The target is a head-tail adaptor protein from unclassified Caudoviricetes.

Target sequence: MKCCDITASQLRHKIEIQRLQEVADDLGGFSTQWVTLKTKRAKVVPMSGRELIHADKIDATAVSRFVIRFDADIIESDRIVLKGKEYNIRSIINIEEENRFNEIMAERGVAQ

Starting binder: SSEADRERFRFLKLELADNDKALAAVKALFRRTRRLFRRAKRRGDDEKAARLERFLRRHRRRIRSLEQNKRELKDELRDVRRRLRQ

Co-folded model of the target and the binder:
Amino acid sequence: MKCCDITASQLRHKIEIQRLQEVADDLGGFSTQWVTLKTKRAKVVPMSGRELIHADKIDATAVSRFVIRFDADIIESDRIVLKGKEYNIRSIINIEEENRFNEIMAERGVAQ
Amino acid sequence: SSEADRERFRFLKLELADNDKALAAVKALFRRTRRLFRRAKRRGDDEKAARLERFLRRHRRRIRSLEQNKRELKDELRDVRRRLRQ
């Protein structure tokens, strides 16, 4: 989908952006946890089976593209959570370098 | 078009509300971390105090980022509102 065709009604899904961070725990120590940094509204763009095969993705269930309003704070070590399902970010694209939208390719986490 | 601008306006209002919620949460986390830092300083626990100070800097950076995003969202809302007044 080209950027001029992206509308606000397409950004329907609420997602969490999470980052692995050290935090103070309740016992006076520290632990490493996935911390939700923010929520975003996203379009979820499915990949076809043919797209998955051309990308050498044999586990066909797991890759999604997310379109969000541009956010320079998100990094490739972050993860996305949608409806309790965890996606590891693989790429973040600034669509047409216009600072309006990001396209994020993300892959479902290990099988659980 | 006017309908596309209305949809954009509603979307930006939702993103602003989400941003404000995140900002409130990290400010609360900053205040809690600051209390822990001050306690560690009073007790002379220099290693814990240094670690908590790094967390305060991390939280402060997040607060600044969310405040900048809020300003950008408000600017975008202003532009859309101007177009809707044509």

Every structure and outcome here reflects how a prediction sees the interface, and nothing has been measured at the bench.

Round 1 puts Glu7→Ala/Asn69→Ser into the starting binder, our first parent. Glu7, on helix 1, grazes target Ala8 and Ser9, while Asn69, on helix 2, hydrogen-bonds to target Arg69. The pair is predicted to destabilize the complex severely and is dropped. The variant cannot be placed reliably on the target, so there are no new contacts to read. Serine may be too short to reach Arg69, but the effects of the two mutations cannot be separated.

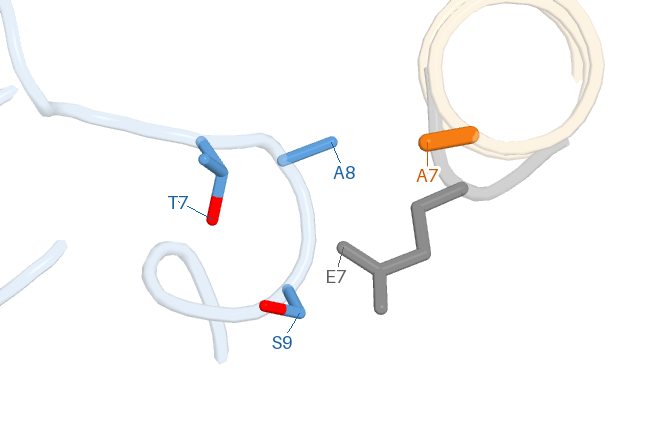
Binder Glu7→Ala, with the old side chain in gray, the new one in orange, and target Thr7, Ala8 and Ser9 in blue. In every panel, a dashed line is a polar contact in that particular model; some don't hold up in repeat predictions, and the text doesn't count them.

Round 2 tries Phe11→Trp/Arg51→Glu. On helix 1, Phe11 nestles among target Ala8, Leu11, Arg41 and Arg69; on helix 2, Arg51 forms a salt bridge with target Glu22 and lies against target Phe30. The calculation strongly disfavors the combination, and the parent stays. Again no dependable binding mode emerges. Either mutation could be responsible, since an indole may not fit where the phenyl ring does, and a glutamate at 51 would face another acid.

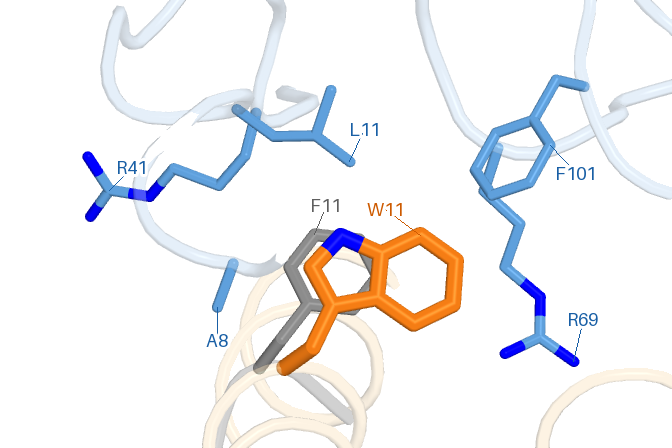
Binder Phe11→Trp among target Ala8, Leu11, Arg41, Arg69 and Phe101.

In round 3 the mutation is Ser65→Pro, at a helix 2 position that only brushes target Asp73. It is predicted to stabilize the complex, and the variant becomes the parent. Proline rests against Asp73, and binder Glu15 shifts its packing from target Arg69 to Arg41. Proline usually strains a helix, so the closer contact may outweigh that cost here.

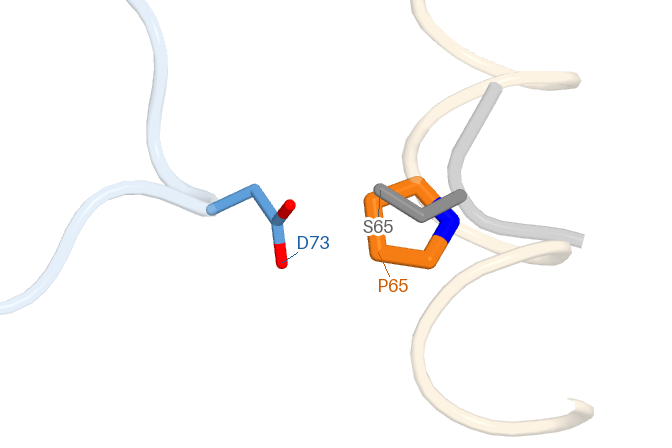
Binder Ser65→Pro beside target Asp73.

Round 4 makes Asp18→Phe on helix 1, where the aspartate touches target Thr39 and pairs with target Arg41. This is predicted to be highly deleterious and is not kept. With no trustworthy placement of the variant, I cannot say what the ring does. This parent may depend on the salt bridge to hold helix 1 against the target's strand.

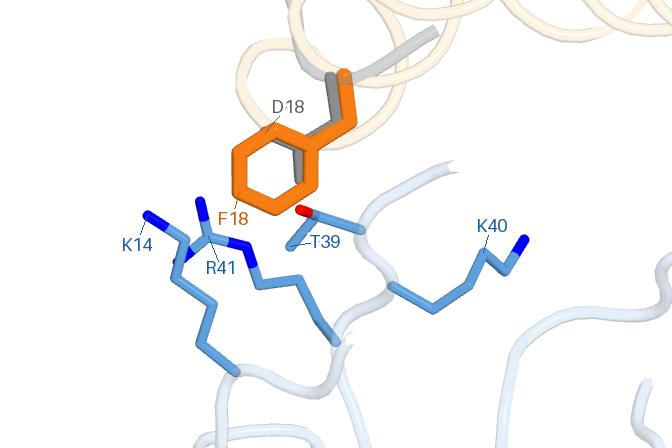
Binder Asp18→Phe, laid onto the parent's pose, near target Lys14, Thr39, Lys40 and Arg41.

Round 5 brings His59→Tyr, at a helix 2 residue with no consistent target contact. The calculation disfavors it, so histidine stays. Tyrosine finds no partner either, but contacts shift elsewhere. Binder Glu15 gains a salt bridge to target Arg69 and binder Leu66 meets target Lys38, while binder Arg32 loses its salt bridge to target Asp26 and binder Lys48 lets go of target Gly28 and Phe30. Nothing at position 59 itself explains the result.

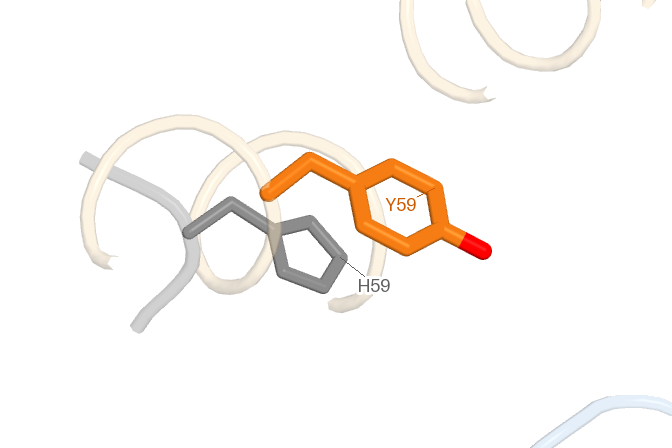
Binder His59→Tyr, with no target residue close enough to be drawn.

Round 6 combines Ala22→Asp/Pro65→Ser. Ala22, on helix 1, sits against target Lys38, and Pro65 against target Asp73. The pair is predicted to be beneficial and gives the new parent, which differs from the start only at position 22. Asp22 keeps the Lys38 contact and hydrogen-bonds to both the backbone and the side chain of target Thr39, while the restored Ser65 hydrogen-bonds to Asp73. Binder Arg58 and Arg62 gain hydrogen bonds to target Gln21 and the Thr36 backbone, respectively, and binder Glu15 trades its salt bridge to target Lys40 for one to Arg69. A short carboxylate is well suited to accepting hydrogen bonds from a backbone amide and the neighboring hydroxyl, which makes Asp22 the likelier source of the gain, though this round alone does not isolate it.

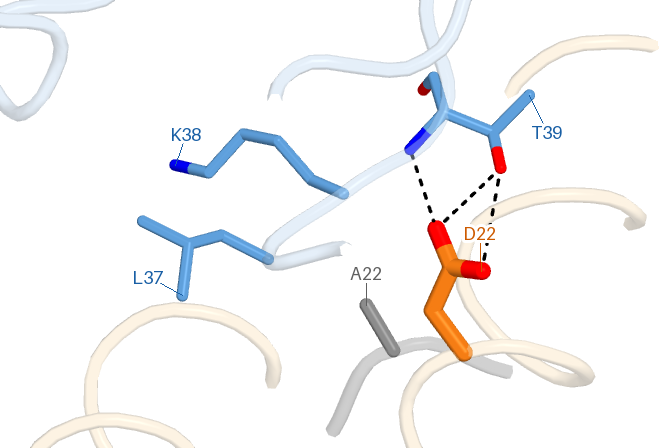
Binder Ala22→Asp alongside target Leu37, Lys38 and Thr39.

Round 7 shortens an acid on helix 2 with Glu76→Asp; the glutamate forms a salt bridge with target Arg69. The change is predicted to be neutral, and the parent is retained. Asp76 no longer holds onto the target, while binder Ser65 and Leu66 pick up contacts with target Lys38. The bridge seems dispensable, perhaps because binder Glu15 also offers Arg69 a countercharge.

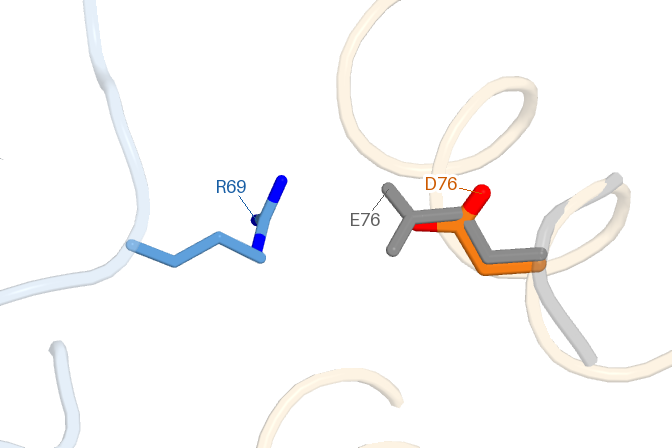
Binder Glu76→Asp near target Arg69.

Round 8 tests Asp22→Asn/Ser65→Asp. In the parent, Asp22 hydrogen-bonds to target Thr39 and Ser65 to target Asp73. A large destabilization is predicted, and neither mutation is carried forward. Asn22 still touches target Lys38 but loses the bonds to Thr39, and binder Asp18 also comes away from that threonine. Asp65, meanwhile, puts a negative charge beside Asp73. A weaker acceptor at one site and repulsion at the other could both contribute.

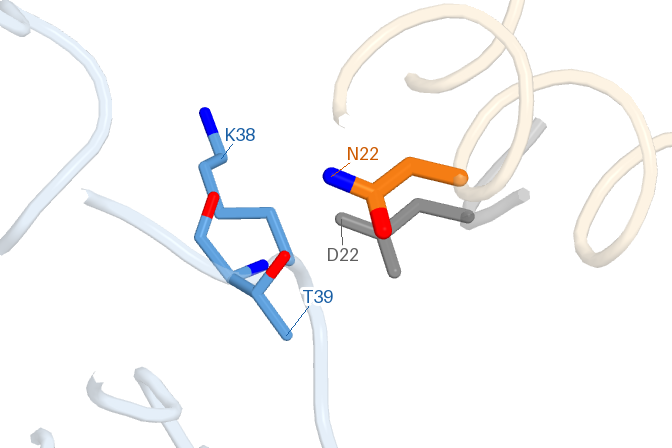
Binder Asp22→Asn next to target Lys38 and Thr39.

Round 9 makes Asp22→Ser alone, replacing the carboxylate that lies along target Lys38 and bonds to Thr39. The mutation is disfavored by the calculation, so aspartate remains. Serine only skims target Leu37, Lys38 and Thr39, and a new hydrogen bond from binder Arg62 to the Leu37 backbone apparently does not compensate. This points to the aspartate's reach and charge as what matters here.

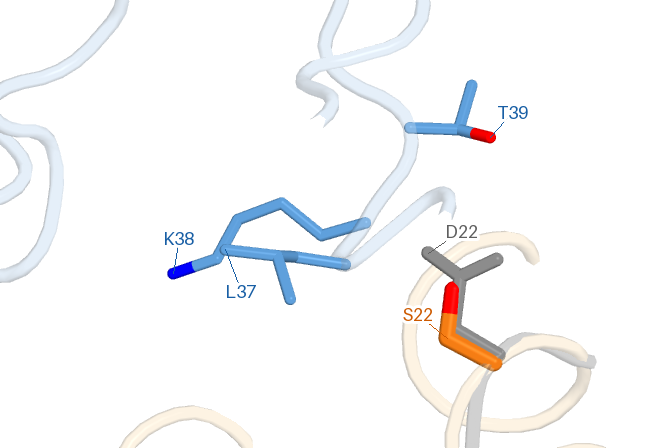
Binder Asp22→Ser with target Leu37, Lys38 and Thr39.

In round 10, Arg62→Ile replaces a helix 2 residue that hydrogen-bonds to the backbone of target Thr36 and leans on Leu37. It is predicted to be strongly deleterious and is discarded. The variant has no well-defined position on the target. Isoleucine could supply a hydrophobic surface, but it is shorter and its side chain cannot donate a hydrogen bond, which probably matters at this strand.

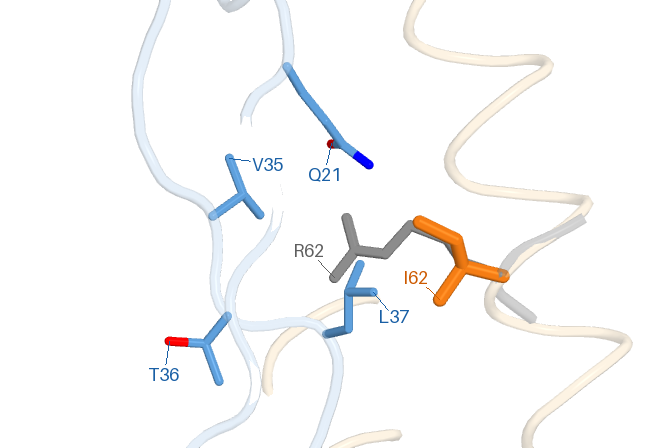
Binder Arg62→Ile near target Gln21, Val35, Thr36 and Leu37.

Round 11 changes two helix 2 positions with Arg58→Gln/Glu72→Trp. Arg58 hydrogen-bonds to target Gln21 and the backbone of target Glu22, whereas Glu72 makes only glancing contact with target Arg69. The calculation heavily disfavors the pair, leaving the parent in place. Gln58 scarcely reaches Gln21. Trp72 settles against Arg69, but binder Phe11 and Leu73 lose their packing with that arginine, and binder Glu15 loses its bond to the target Arg41 backbone. The indole may displace better partners, although the loss of Arg58 could matter as much.

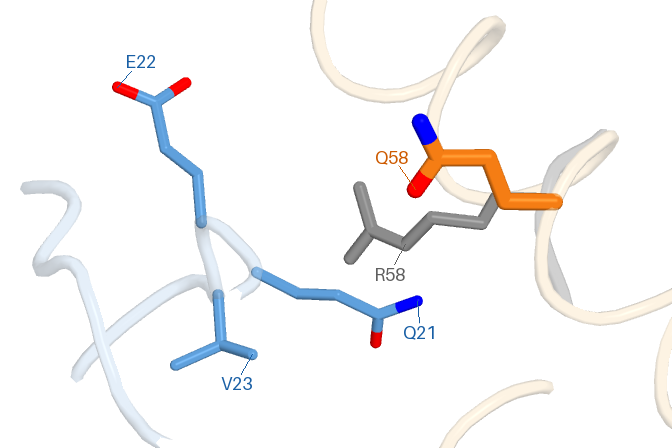
Binder Arg58→Gln beside target Gln21, Glu22 and Val23.

Round 12 introduces Glu7→Ser/Phe11→Trp. In this parent Glu7 hydrogen-bonds to target Ser9, and Phe11 occupies its site among target Ala8, Leu11, Arg41 and Arg69. The mutations are predicted to destabilize the complex and are set aside. Ser7 makes no lasting contact, and Trp11 retains only Leu11. Both variants carrying Trp11 are disfavored, which suggests that the larger ring fits poorly, but neither tests it alone.

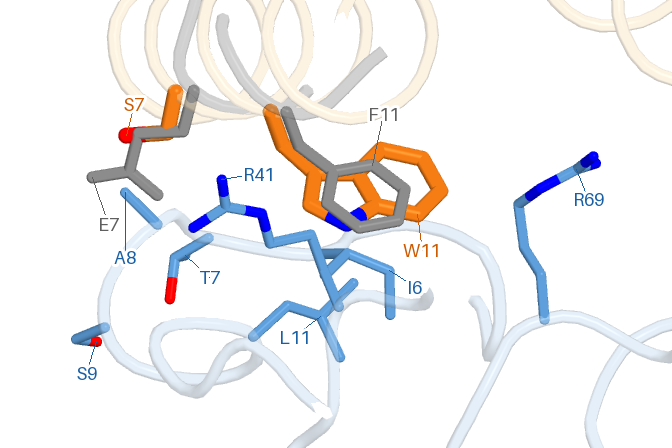
Binder Glu7→Ser/Phe11→Trp with target residues including Ala8, Ser9, Leu11, Arg41 and Arg69.

Round 13 applies Asp18→Phe to the current parent, where Asp18 again touches target Thr39 and pairs with target Arg41. This time the prediction is neutral, and the mutation is not adopted. The ring spreads across target Lys14, Thr39, Lys40 and Arg41, and binder Ser65 and Leu66 engage target Lys38. Against that, binder Glu7 loses its hydrogen bond to target Ser9, and binder Glu15 its salt bridge to target Arg69. Packing seems roughly to repay the lost polar contacts. Unlike the parent of round 4, this one has Asp22 and Ser65, and the hold on Thr39 may make it more forgiving.

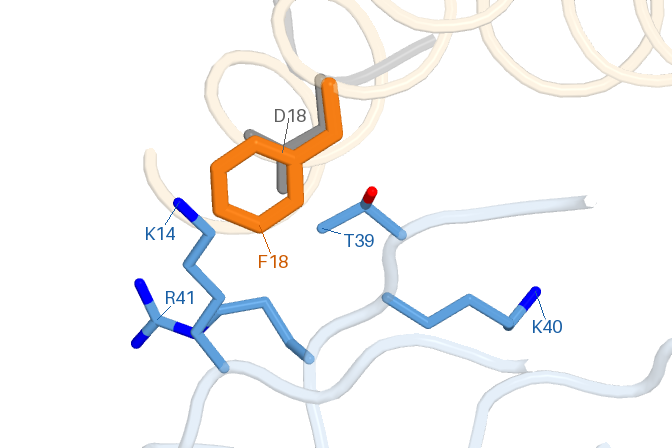
Binder Asp18→Phe against target Lys14, Thr39, Lys40 and Arg41.

Round 14 swaps one base for another on helix 1 with Arg32→Lys; the arginine only just reaches target Asp26. The calculation neither favors nor disfavors it, and arginine stays. Lysine does form a salt bridge with Asp26, but an ion pair on a loop at the rim of the interface probably adds little in competition with water.

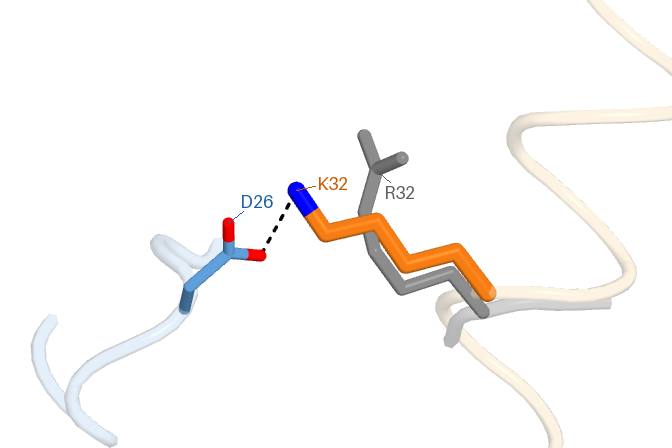
Binder Arg32→Lys near target Asp26.

Round 15 makes Phe55→Ile on helix 2, where the ring lies over target Glu22, Val23 and Phe30. The mutation is favored by the calculation, and this variant takes over as parent. Isoleucine touches the same residues. Farther along the helix, binder Arg62 now meets target Val35, and binder Ser65 and Leu66 engage target Lys38, although binder Lys48 and Arg58 give up their hydrogen bonds. The smaller side chain may let the helix seat more comfortably. The Lys38 contacts also appear in neutral variants, so they are unlikely to be the whole explanation.

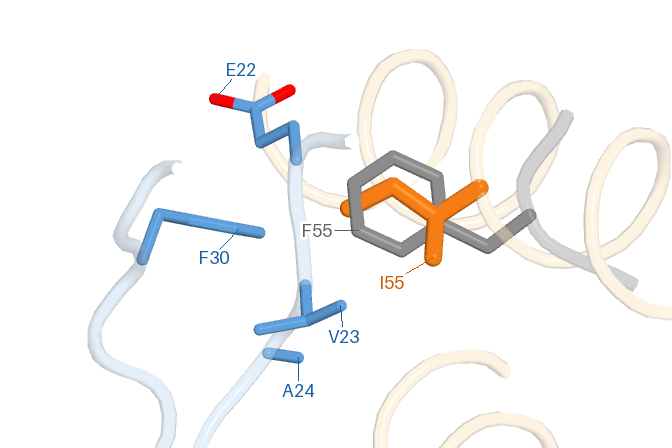
Binder Phe55→Ile over target Glu22, Val23, Ala24 and Phe30.

Round 16 pairs Glu15→Asp/Lys48→Tyr. Glu15, on helix 1, hydrogen-bonds to the backbone of target Arg41 and forms a salt bridge with target Arg69; Lys48, on helix 2, rests on target Phe30. Together they are predicted to be severely deleterious, and the parent stands. Asp15 pairs with the Arg41 side chain in place of those polar contacts, and binder Phe11 loses target Ala8 and Leu11 as the contacts along helix 1 rearrange. Tyr48 keeps Phe30 and adds target Gly28. I suspect that the shorter acid pulls helix 1 out of position, but the tyrosine cannot be cleared.

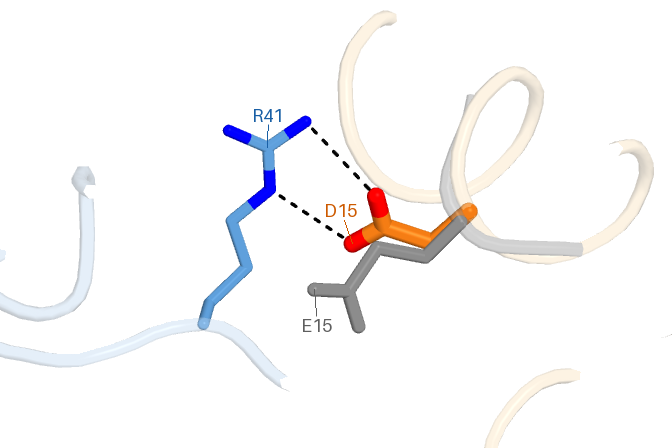
Binder Glu15→Asp beside target Arg41, with the old binder laid onto the new pose.

Round 17 tries Phe11→Glu, at the ring surrounded by target Ala8, Leu11, Arg41 and Arg69. The predicted effect is destabilizing, so phenylalanine is kept. Glutamate merely brushes Ala8 and Leu11 and pairs with neither arginine, and binder Glu15 loses its bond to the Arg41 backbone. Despite the nearby positive charges, this site seems to reward a nonpolar surface.

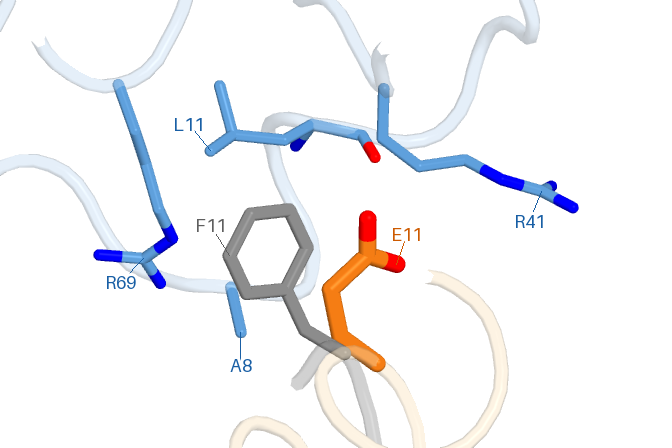
Binder Phe11→Glu among target Ala8, Leu11, Arg41 and Arg69.

In round 18, Asp22→Leu replaces the side chain that touches target Lys38 and hydrogen-bonds to Thr39. The calculation strongly disfavors it, and the parent is unchanged. Leucine contacts target Thr36 and Lys38 but has no acceptor to offer Thr39. Asparagine, serine and leucine all lose those bonds, and all occur in disfavored variants, so the bonds are very likely what this position contributes.

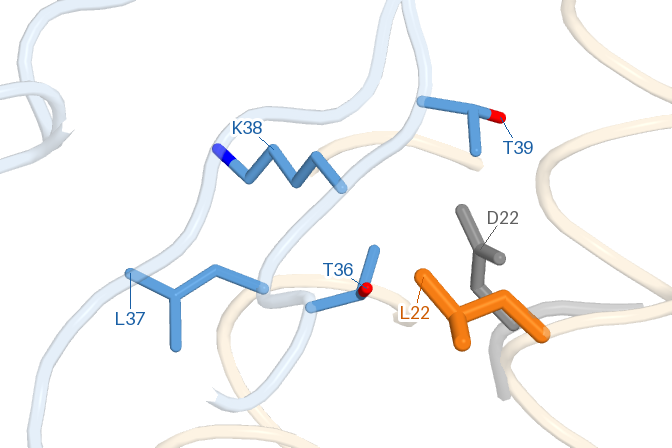
Binder Asp22→Leu along target Thr36, Leu37, Lys38 and Thr39.

Round 19 makes Ile55→Val, trimming the side chain that covers target Glu22, Val23 and Phe30. It is predicted to be neutral, and isoleucine stays. Valine loses Val23 but keeps Glu22 and Phe30, suggesting that a compact branched side chain is enough here.

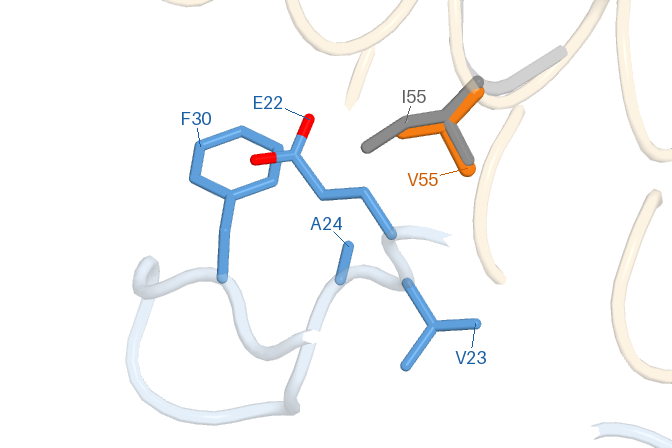
Binder Ile55→Val over target Glu22, Val23, Ala24 and Phe30.

The best design overall is the parent from round 15, which carries Ala22→Asp/Phe55→Ile relative to the start. The calculation favors it over the starting binder by a wide margin, and its interface is predicted with confidence.

Final binder: SSEADRERFRFLKLELADNDKDLAAVKALFRRTRRLFRRAKRRGDDEKAARLERILRRHRRRIRSLEQNKRELKDELRDVRRRLRQ

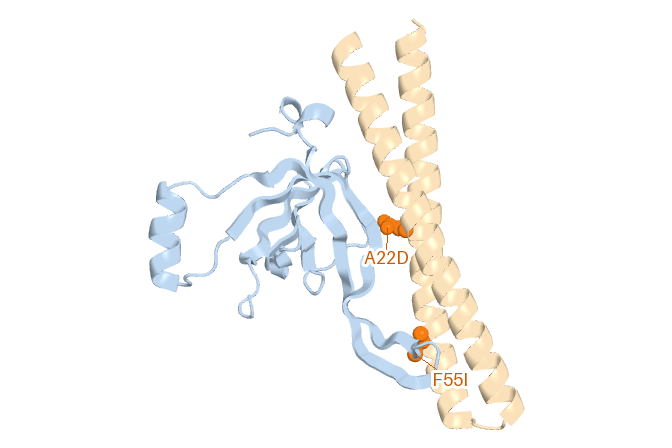
The whole final complex, with the target in pale blue, the binder in pale orange and the side chains that differ from the start as orange spheres.

The predictions favor a binder that meets this target's strands with polar side chains of suitable reach and covers its nonpolar patches without excess bulk. On helix 1, the clearest preferences are an aspartate at 22, to hydrogen-bond with target Thr39, and a phenylalanine at 11, to sit among target Ala8, Leu11, Arg41 and Arg69. On helix 2, they are a compact hydrophobic residue at 55, isoleucine or valine, against target Glu22 and Phe30, and an arginine at 62 that reaches the backbone of target Thr36. Binder Glu15, which spans the target's Arg41 backbone and Arg69, also looks worth keeping, as do binder Arg51, Arg58 and Asn69, though each is changed only alongside another mutation.

The calculation tolerates conservative swaps at binder positions 32 and 76, and accepts a ring at 18 in only one of the two parents tested. It argues against giving up the carboxylate at 22, putting an acid at 11, replacing Arg62 with a short hydrophobic residue, or placing tyrosine at 59. Less certainly, because the evidence comes from paired mutations, it also disfavors tryptophan at 11 or 72, a shorter acid at 15, and acids at 51 or 65 that would face target Glu22 or Asp73.